Interviewer: The target is the bacterial ribonuclease VapC: MFVNASAVISIIDGEEDAVVLSARMTQASPIYISPVVIFETVAGLARKRASPMEVAERSVDIFIEQTDAQIIDITAEIGRHAVNAFNTFGRGRHKASLNMGDCFAYACAKAHNMPLLLKGNDFPYTDIEVA

The starting antibody Fv, numbered sequentially along its heavy (HC) and light (LC) chains, is: VH: QVQLQQSGAEVKKPGESLKISCEASGYTFTSYKIGWVRQMPGKGLEWMGIINLGTGKIRYSPPFQGQVTITADRSITTAYLEWSSLKASDTAMYYCARIGVLSLFDPLDPWGQGTLVTVSS VL: DIQMTQSPDSLAVSLGERATINCESSQTLSHPYFRKDFLAWYQQKPGQPPKLLISWASRRASGVPDRFSGSGSGTSFTLTISSLQAEDVAVYYCQQHLHYPLTFGQGTRLEIK

This is the structural model for those sequences.
């Protein structure tokens, strides 16, 4: 299962759906993230709490340690998949309105043929299996 | 029903090898971790290490690093604790326990019934 | 490694009275984002494996009587038994689950006075 930044942020910050997302993540193995997910999660948490980046980084490190999340490398091939995802489903091009991070999450999940764990409604308008 | 069934008590001599087992049932084995805990006679609980059954990743507590080997066989939903050469000081009760992923899942629940290992010279 | 220290090492309490067990960690077990303390309490009755009582410092596990409560945050935690019953004779352990290696307190033996 590939886990998008929106899901990781919700779990770490204890948002209202953190329980459901955590339960779904526990039912799946292995758990995968990417360097883009790490960046977006750290940046998102720091912005949301108006906190230093170091504090947000430590929380993401705890998440990775606790879940034993595996990190998928962003290859040139995944980059091309992300461009194709943006062209098809991107903000200003489709009602799914995917941002750059979403396009990379889509690309990683698609390239590795795995379901995607996320929060929100962006991906139901795409062809990816939502976990 | 979630259960961890451990192998039976062992009586061994110093220098012998041993592999004890923890068989899981009633849940998705690869969605959780299995941890091992030592309890020396009359003493408290000591964390030995953990295996993630989904990834195969193993983490040892420093005193046990290089002293034991934790493995698993997913095909029979079983975790193992192994010594290549037992010492008299390895005489203890050994528990396995299931550990959940981060958030609302309890860290060590359930526990196996324990395996008593006696190493006498 | 995070060291866990319990007090007292042993405790004798009369039936129906309040028992209090303390646990201190060498590092904070709380995190501002998670909004939880990564501390668990276990009960081990004679001849039995340990049993989870409390997770996340204060959350009772399923089937645990409400006379058991956990409190505290950061580095200082307390297990309270509000009205001691005969079946509560056991050794109690605290345990941190924030960082590997996971670590236990040395245990507190509880007896009936």
């Amino acid at each position: 299962m590939f886990v998008n930044a929106s899901a990781v942020i919700s779990i770490i910050d204890g948002e209202e759906d953190a329980v459901v997302l955590s339960a779904r993540m526990t039912q799946a193995s292995p758990i995968y993230i990417s360097p883009v997910v790490i960046f977006e999660t750290v940046a998102g948490l720091a912005r949301k709490r108006a906190s230093p980046m170091e504090v947000a980084e430590r929380s993401v490190d705890i998440f990775i340690e606790q879940t034993d999340a595996q990190i998928i490398d962003i290859t040139a091939e995944i980059g091309r998949h992300a461009v194709n995802a943006f062209n098809t489903f991107g903000r200003g091009r489709h009602k799914a309105s995917l941002n750059m991070g979403d396009c990379f999450a889509y690309a990683c999940a698609k390239a590795h043929n795995m379901p995607l764990l996320l929060k929100g409604n962006d991906f139901p308008y795409t062809d990816i299996e939502v976990a | 029903q979630v259960q961890l069934q451990q192998s039976g008590a062992e009586v061994k001599k110093p220098g012998e090898s041993l592999k004890i087992s923890c068989e899981a049932s009633g849940y998705t084995f690869t969605s959780y971790k299995i941890g091992w805990v030592r309890q020396m006679p009359g003493k408290g609980l000591e964390w030995m290490g953990i295996i993630n059954l989904g990834t195969g990743k193993i983490r040892y507590s420093p005193p046990f690093q290089g002293q034991v080997t934790i493995t698993a066989d997913r095909s029979i939903t079983t975790a193992y604790l192994e010594w290549s050469s037992l010492k008299a000081s390895d005489t203890a009760m050994y528990y396995c326990a299931r550990i959940g992923v981060l958030s609302l899942f309890d860290p060590l629940d359930p526990w196996g019934q324990g395996t008593l290992v006696t190493v006498s010279s | 490694d995070i060291q866990m220290t319990q007090s007292p090492d042993s405790l004798a309490v009369s039936l129906g009275e309040r028992a209090t067990i303390n646990c201190e960690s060498s590092q904070t077990l709380s995190h501002p984002y998670f909004r939880k303390d990564f501390l668990a309490w276990y009960q081990q009755k004679p001849g039995q494996p340990p049993k989870l009582l409390i997770s996340w410092a204060s959350r009772r596990a399923s089937g645990v009587p409400d006379r058991f409560s956990g409190s505290g945050s950061g580095t200082s935690f307390t297990l309270t038994i509000s009205s001691l019953q005969a079946e509560d004779v056991a050794v109690y352990y605290c345990q941190q689950h924030l960082h590997y290696p996971l670590t236990f307190g040395q245990g507190t033996r509880l007896e009936i006075k």

Designer: Every structure and binding effect here is computed rather than measured.

Interviewer: The first round swaps HC I99->R and LC L102->F, where neither old residue has a steady target contact. Is the variant predicted to bind more strongly than the start?

Designer: Yes, more strongly, so it becomes the parent for later swaps. HC R99 hydrogen-bonds to target Q66, while LC F102 makes no lasting contact. A long polar side chain plausibly suits that glutamine, though the swaps aren't tested separately.

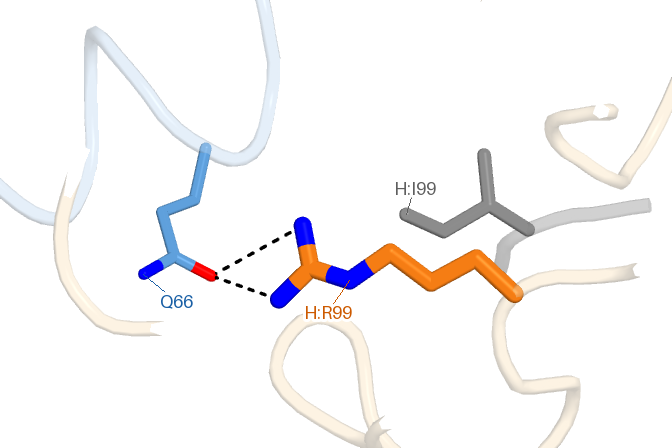
HC I99->R beside target Q66, with the old side chain gray, the new one orange and the target blue. Throughout, dashed lines are the polar contacts of just the one model drawn; the text goes by what most predictions agree on, which may be fewer bonds.

Interviewer: Next come LC H31->D and LC Y33->L. The histidine rests against target V55, S59 and I62. The tyrosine covers target I12, L45, R49, V55, A56 and S59 and makes hydrogen bonds nearby. Does this make a better binder?

Designer: Yes, a far better one by prediction, and the new parent. LC D31 hydrogen-bonds to target S59, and LC L33 keeps much of the tyrosine's packing. Aspartate may be a good acceptor for the serine hydroxyl.

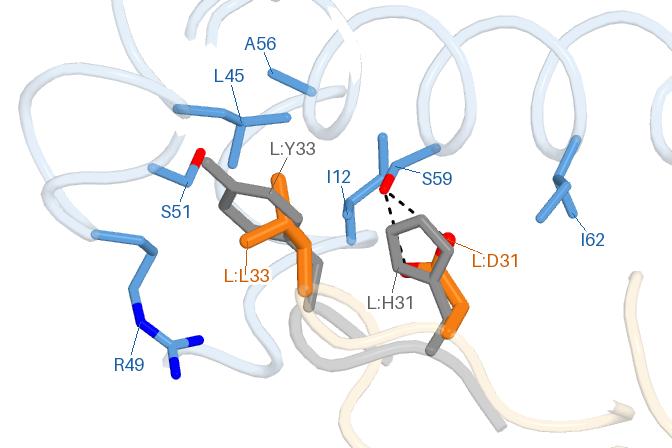
LC H31->D and LC Y33->L among target L45, R49, S59 and I62.

Interviewer: Now HC Y27->R, LC D31->F and LC R35->S. The tyrosine has no steady partner, the aspartate bonds to target S59, and the arginine forms a salt bridge with target D13. Improvement or regression?

Designer: A predicted regression, so the parent stays. LC F31 lies against target R58, S59 and I62, while LC S35 only grazes target R49. That packing probably cannot replace the lost polar bonds.

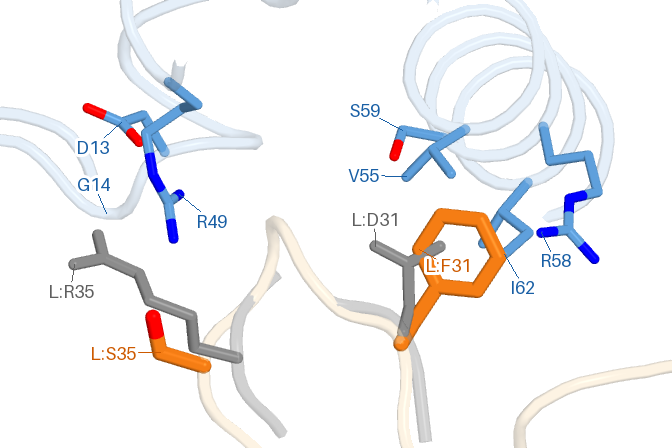
LC D31->F and LC R35->S with target D13, R49, R58, S59 and I62.

Interviewer: LC D31->G and LC F34->H replace that same aspartate and a ring lying against target I12, S59 and I62. Does the variant gain or lose affinity?

Designer: It loses a great deal of predicted affinity. LC G31 loses contact, and LC H34 trades packing for hydrogen bonds to the backbone of target I11 and I12. This largely hydrophobic patch seems to need nonpolar cover.

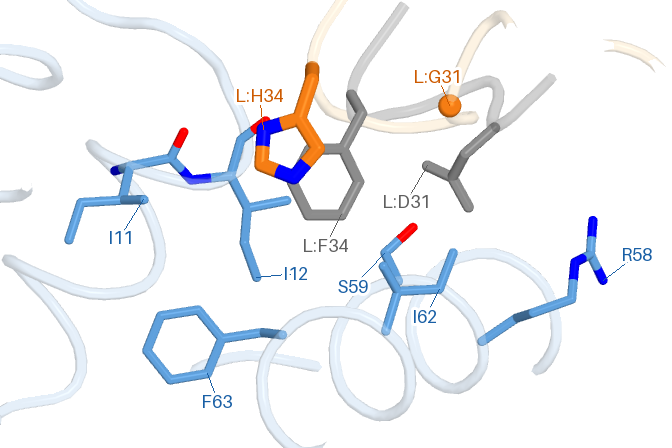
LC D31->G and LC F34->H near target I11, I12, S59 and I62.

Interviewer: Take HC V101->I and HC S103->E. The valine's backbone bonds to target T26, and the serine has no regular contact. Is this a stronger binder than the parent?

Designer: No, it's modelled as equivalent, and isn't kept. Neither new residue steadily engages the target, so that backbone bond looks dispensable.

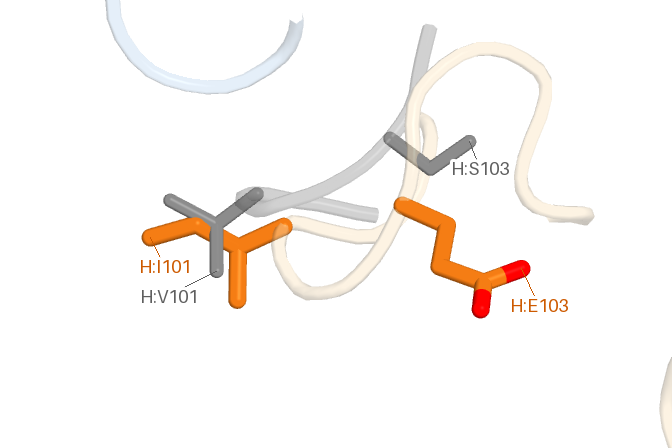
The HC V101->I and HC S103->E swaps in close-up.

Interviewer: In HC T55->N and LC L33->Y, the threonine touches target P30, and the leucine target L45, R49, A56 and S59. Do these make a better binder?

Designer: No, predicted binding is no different, and the parent stands. HC N55 still meets target P30, and LC Y33 recovers hydrogen bonds to target S51 and the L45 backbone. Either side chain apparently serves at LC 33, hinting that LC D31 drove the second round's gain.

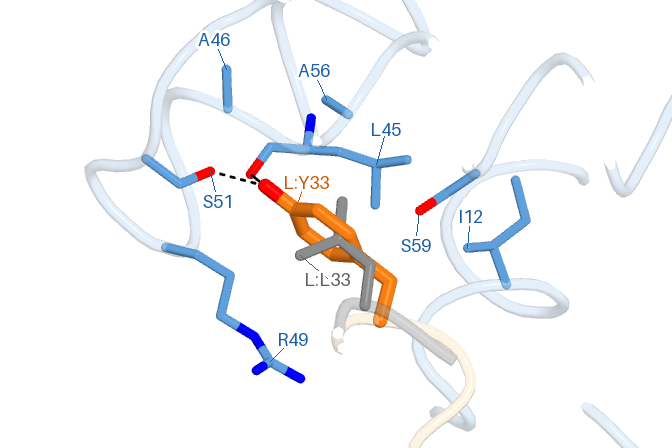
LC L33->Y among target I12, L45, R49, S51, A56 and S59.

Interviewer: What about LC D31->H and LC P32->N? The aspartate contacts target S59 and I62, and the proline leans on target V55. Is binding improved or set back?

Designer: Set far back, in the prediction. LC H31 keeps the aspartate's contacts, but LC N32 only brushes target V55, and LC R35 loses its bonds to target D13. The swaps may disturb the loop's shape, which proline's rigidity could help maintain.

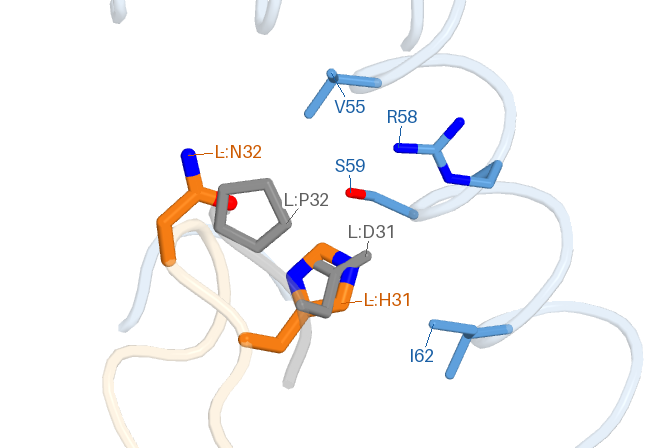
LC D31->H and LC P32->N beside target V55, S59 and I62.

Interviewer: Then HC F105->S and LC F102->D. The first ring sits against target I11, F63, Q66 and T67, while the second just reaches Q66. Is affinity gained or lost?

Designer: Neither; computed affinity is about unchanged, and the parent stays. Both new residues lack steady contacts. HC V101 gains packing against target T26 and T67, which may compensate.

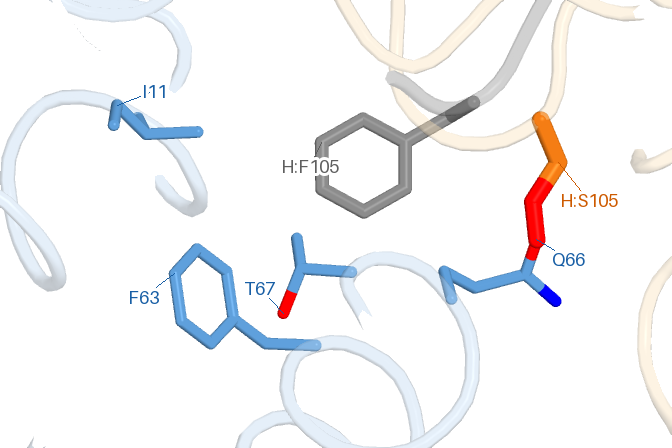
HC F105->S with target I11, F63, Q66 and T67.

Interviewer: HC L102->G and LC F34->M replace a leucine skimming target V19, S22 and A23, and the ring on target I12, S59 and I62. Is this variant stronger?

Designer: No, it's predicted to be equivalent, so neither swap carries forward. HC G102 grazes target S22, and LC M34 still covers target I12 and I62. Methionine likely supplies enough hydrophobic bulk without a ring.

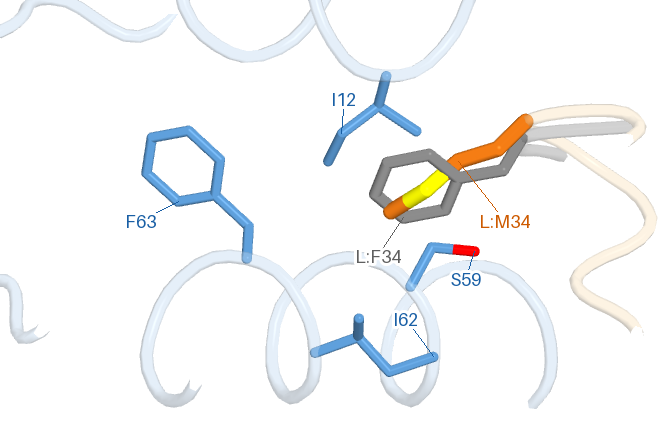
LC F34->M near target I12, S59, I62 and F63.

Interviewer: Consider HC G54->Y, HC K57->R and HC L104->I. The glycine brushes target S29 and P30, the lysine lies along target D68, and the leucine meets target M25, T26 and T67. Do they improve the binder?

Designer: No, expected binding is much the same, and the parent remains. HC Y54 reaches target A28, HC R57 stays on target D68, and HC I104 lets go of target M25. These exchanges may cancel or simply matter little.

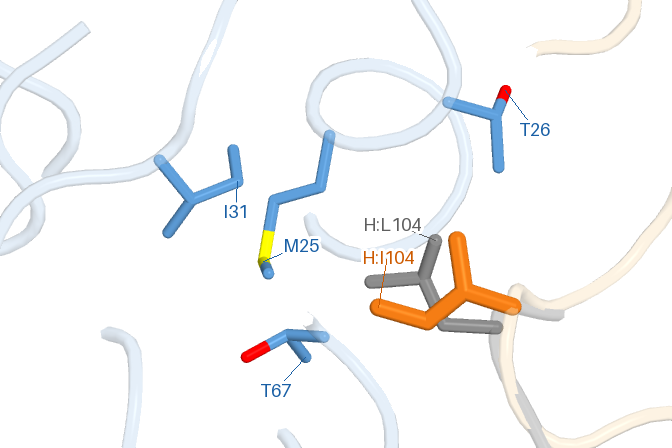
HC L104->I beside target M25, T26 and T67.

Interviewer: Now HC T55->S, HC S103->E and LC L29->V. Only the threonine has a steady contact, with target P30. Improvement or regression?

Designer: A predicted improvement, and all three enter the parent. HC S55 still touches target P30, and the other two have no steady partner. The backbones of LC P32 and LC L33 now bond to target R49, and LC F34 reaches target F63. Those backbone bonds also appear in rounds with no gain, so the contacts don't clearly explain this result.

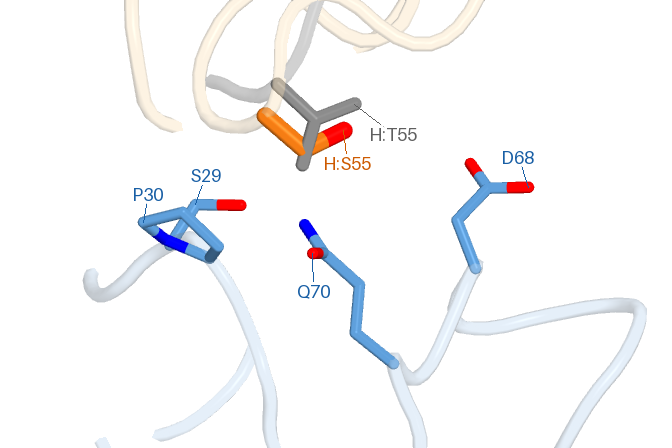
HC T55->S near target S29, P30, D68 and Q70.

Interviewer: With LC L98->G and LC Y100->F, the old leucine rests on target I62 and the tyrosine on target E65. Does affinity rise or fall?

Designer: Predicted affinity falls, so the pair is dropped. LC F100 keeps the tyrosine's contacts. LC G98 retains its backbone bond to target Q66 but leaves I62, and LC H99 loses a hydrogen bond to target E65. Either loss could be responsible.

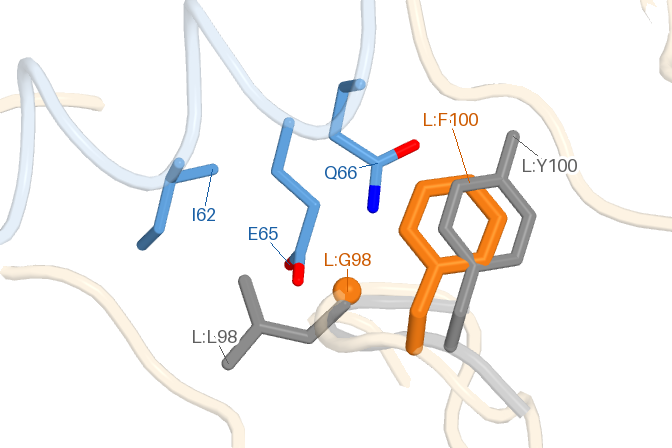
LC L98->G and LC Y100->F with target I62, E65 and Q66.

Interviewer: Next are HC S31->G and LC F34->E. The serine bonds to the backbone of target T26, and the ring covers target I12, S59, I62 and F63. Is this stronger than the parent?

Designer: No, it's modelled as far weaker. HC G31 loses the bond, LC E34 touches only target I12, and LC R35 parts from target D13. A charge probably suits this hydrophobic patch poorly, though the glycine may share the blame.

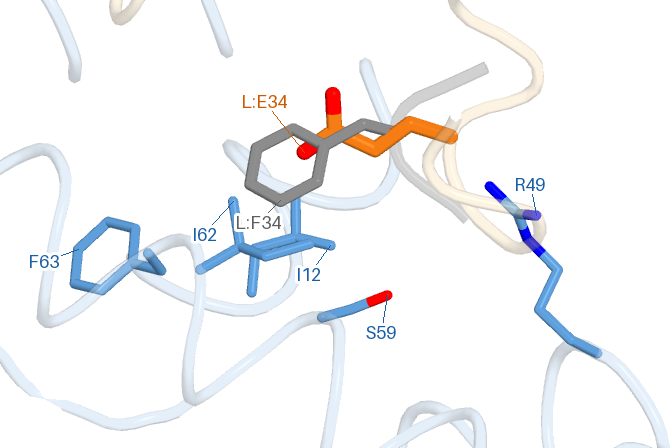
LC F34->E among target I12, S59, I62 and F63.

Interviewer: How about LC F38->Q, LC L98->F and LC Y100->H? The phenylalanine skims target I62 and Q66, the leucine contacts both, and the tyrosine meets target E65. Do they make a better binder?

Designer: No, a far worse one by prediction. No reliable bound arrangement emerges, so the new contacts and the cause are unknown.

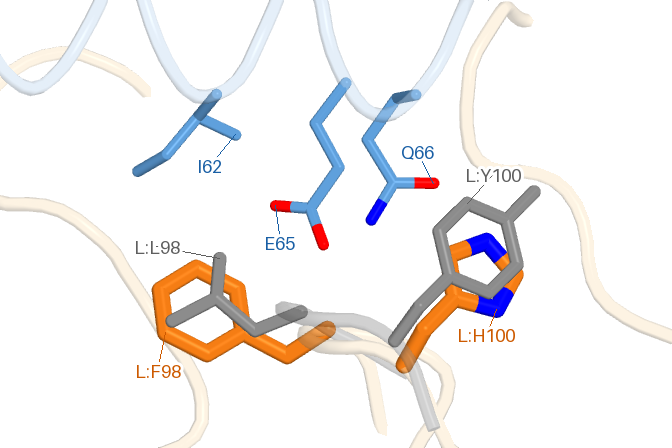
LC L98->F and LC Y100->H near target I62, E65 and Q66.

Interviewer: Take HC F105->T, LC H99->L and LC Y100->D. The phenylalanine lies on target F63, Q66 and T67, while the histidine and tyrosine engage target E65. Is that an improvement or a regression?

Designer: A regression in computed binding. HC T105 loses contact, LC L99 cannot keep the histidine's hydrogen bond, and LC D100 puts a negative charge beside target E65. Since losing the HC F105 ring is tolerated in an earlier round, the LC swaps are the likelier cause.

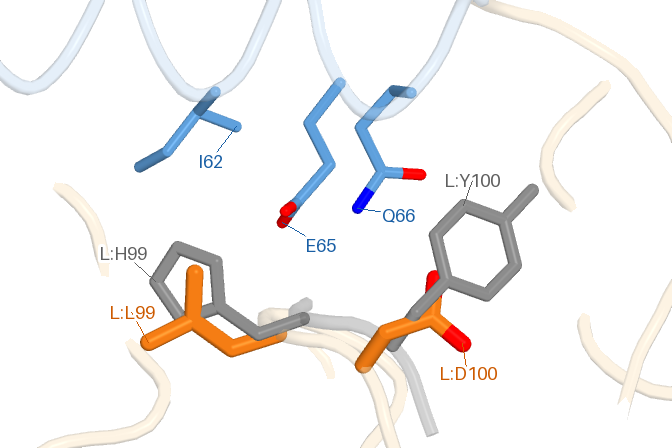
LC H99->L and LC Y100->D beside target I62, E65 and Q66.

Interviewer: Which design comes out best overall?

Designer: The parent from round eleven, with HC T55->S, HC I99->R, HC S103->E, LC L29->V, LC H31->D, LC Y33->L and LC L102->F. It is predicted to bind far better than the start, with a confidently modelled interface: VH: QVQLQQSGAEVKKPGESLKISCEASGYTFTSYKIGWVRQMPGKGLEWMGIINLGSGKIRYSPPFQGQVTITADRSITTAYLEWSSLKASDTAMYYCARRGVLELFDPLDPWGQGTLVTVSS VL: DIQMTQSPDSLAVSLGERATINCESSQTVSDPLFRKDFLAWYQQKPGQPPKLLISWASRRASGVPDRFSGSGSGTSFTLTISSLQAEDVAVYYCQQHLHYPFTFGQGTRLEIK

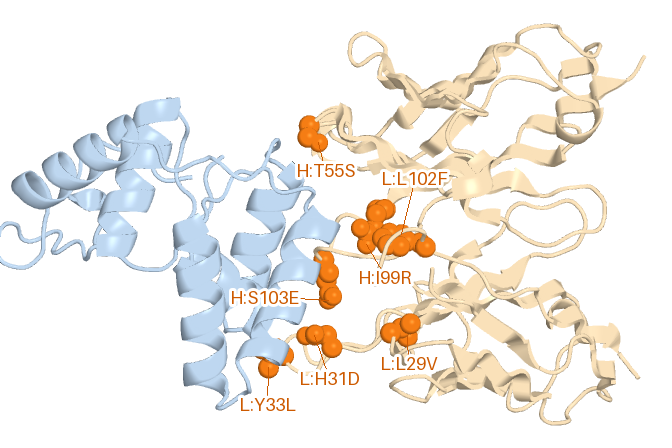
The final complex, with the target pale blue, the binder pale orange and the changed side chains as orange spheres.

Interviewer: So what does this target want from a binder?

Designer: In the first LC binding loop, the predictions favor aspartate at LC 31 facing target S59, proline at LC 32, and arginine at LC 35 pairing with target D13. Between them, they favor leucine or tyrosine at LC 33, and a nonpolar phenylalanine or methionine at LC 34 over target I12 and I62.

Along target I62 to Q66, they favor leucine at LC 98, a hydrogen-bonding histidine at LC 99, tyrosine at LC 100 and probably arginine at HC 99. HC K33, HC N52 and HC R59 bond to target D68, though they are never varied. HC 101 to 105 look more forgiving.

The predictions argue against polar or charged residues at LC 34, an acid next to target E65, and glycine at LC 31, LC 98 or HC 31. Because the swaps always come in groups, each preference remains an inference.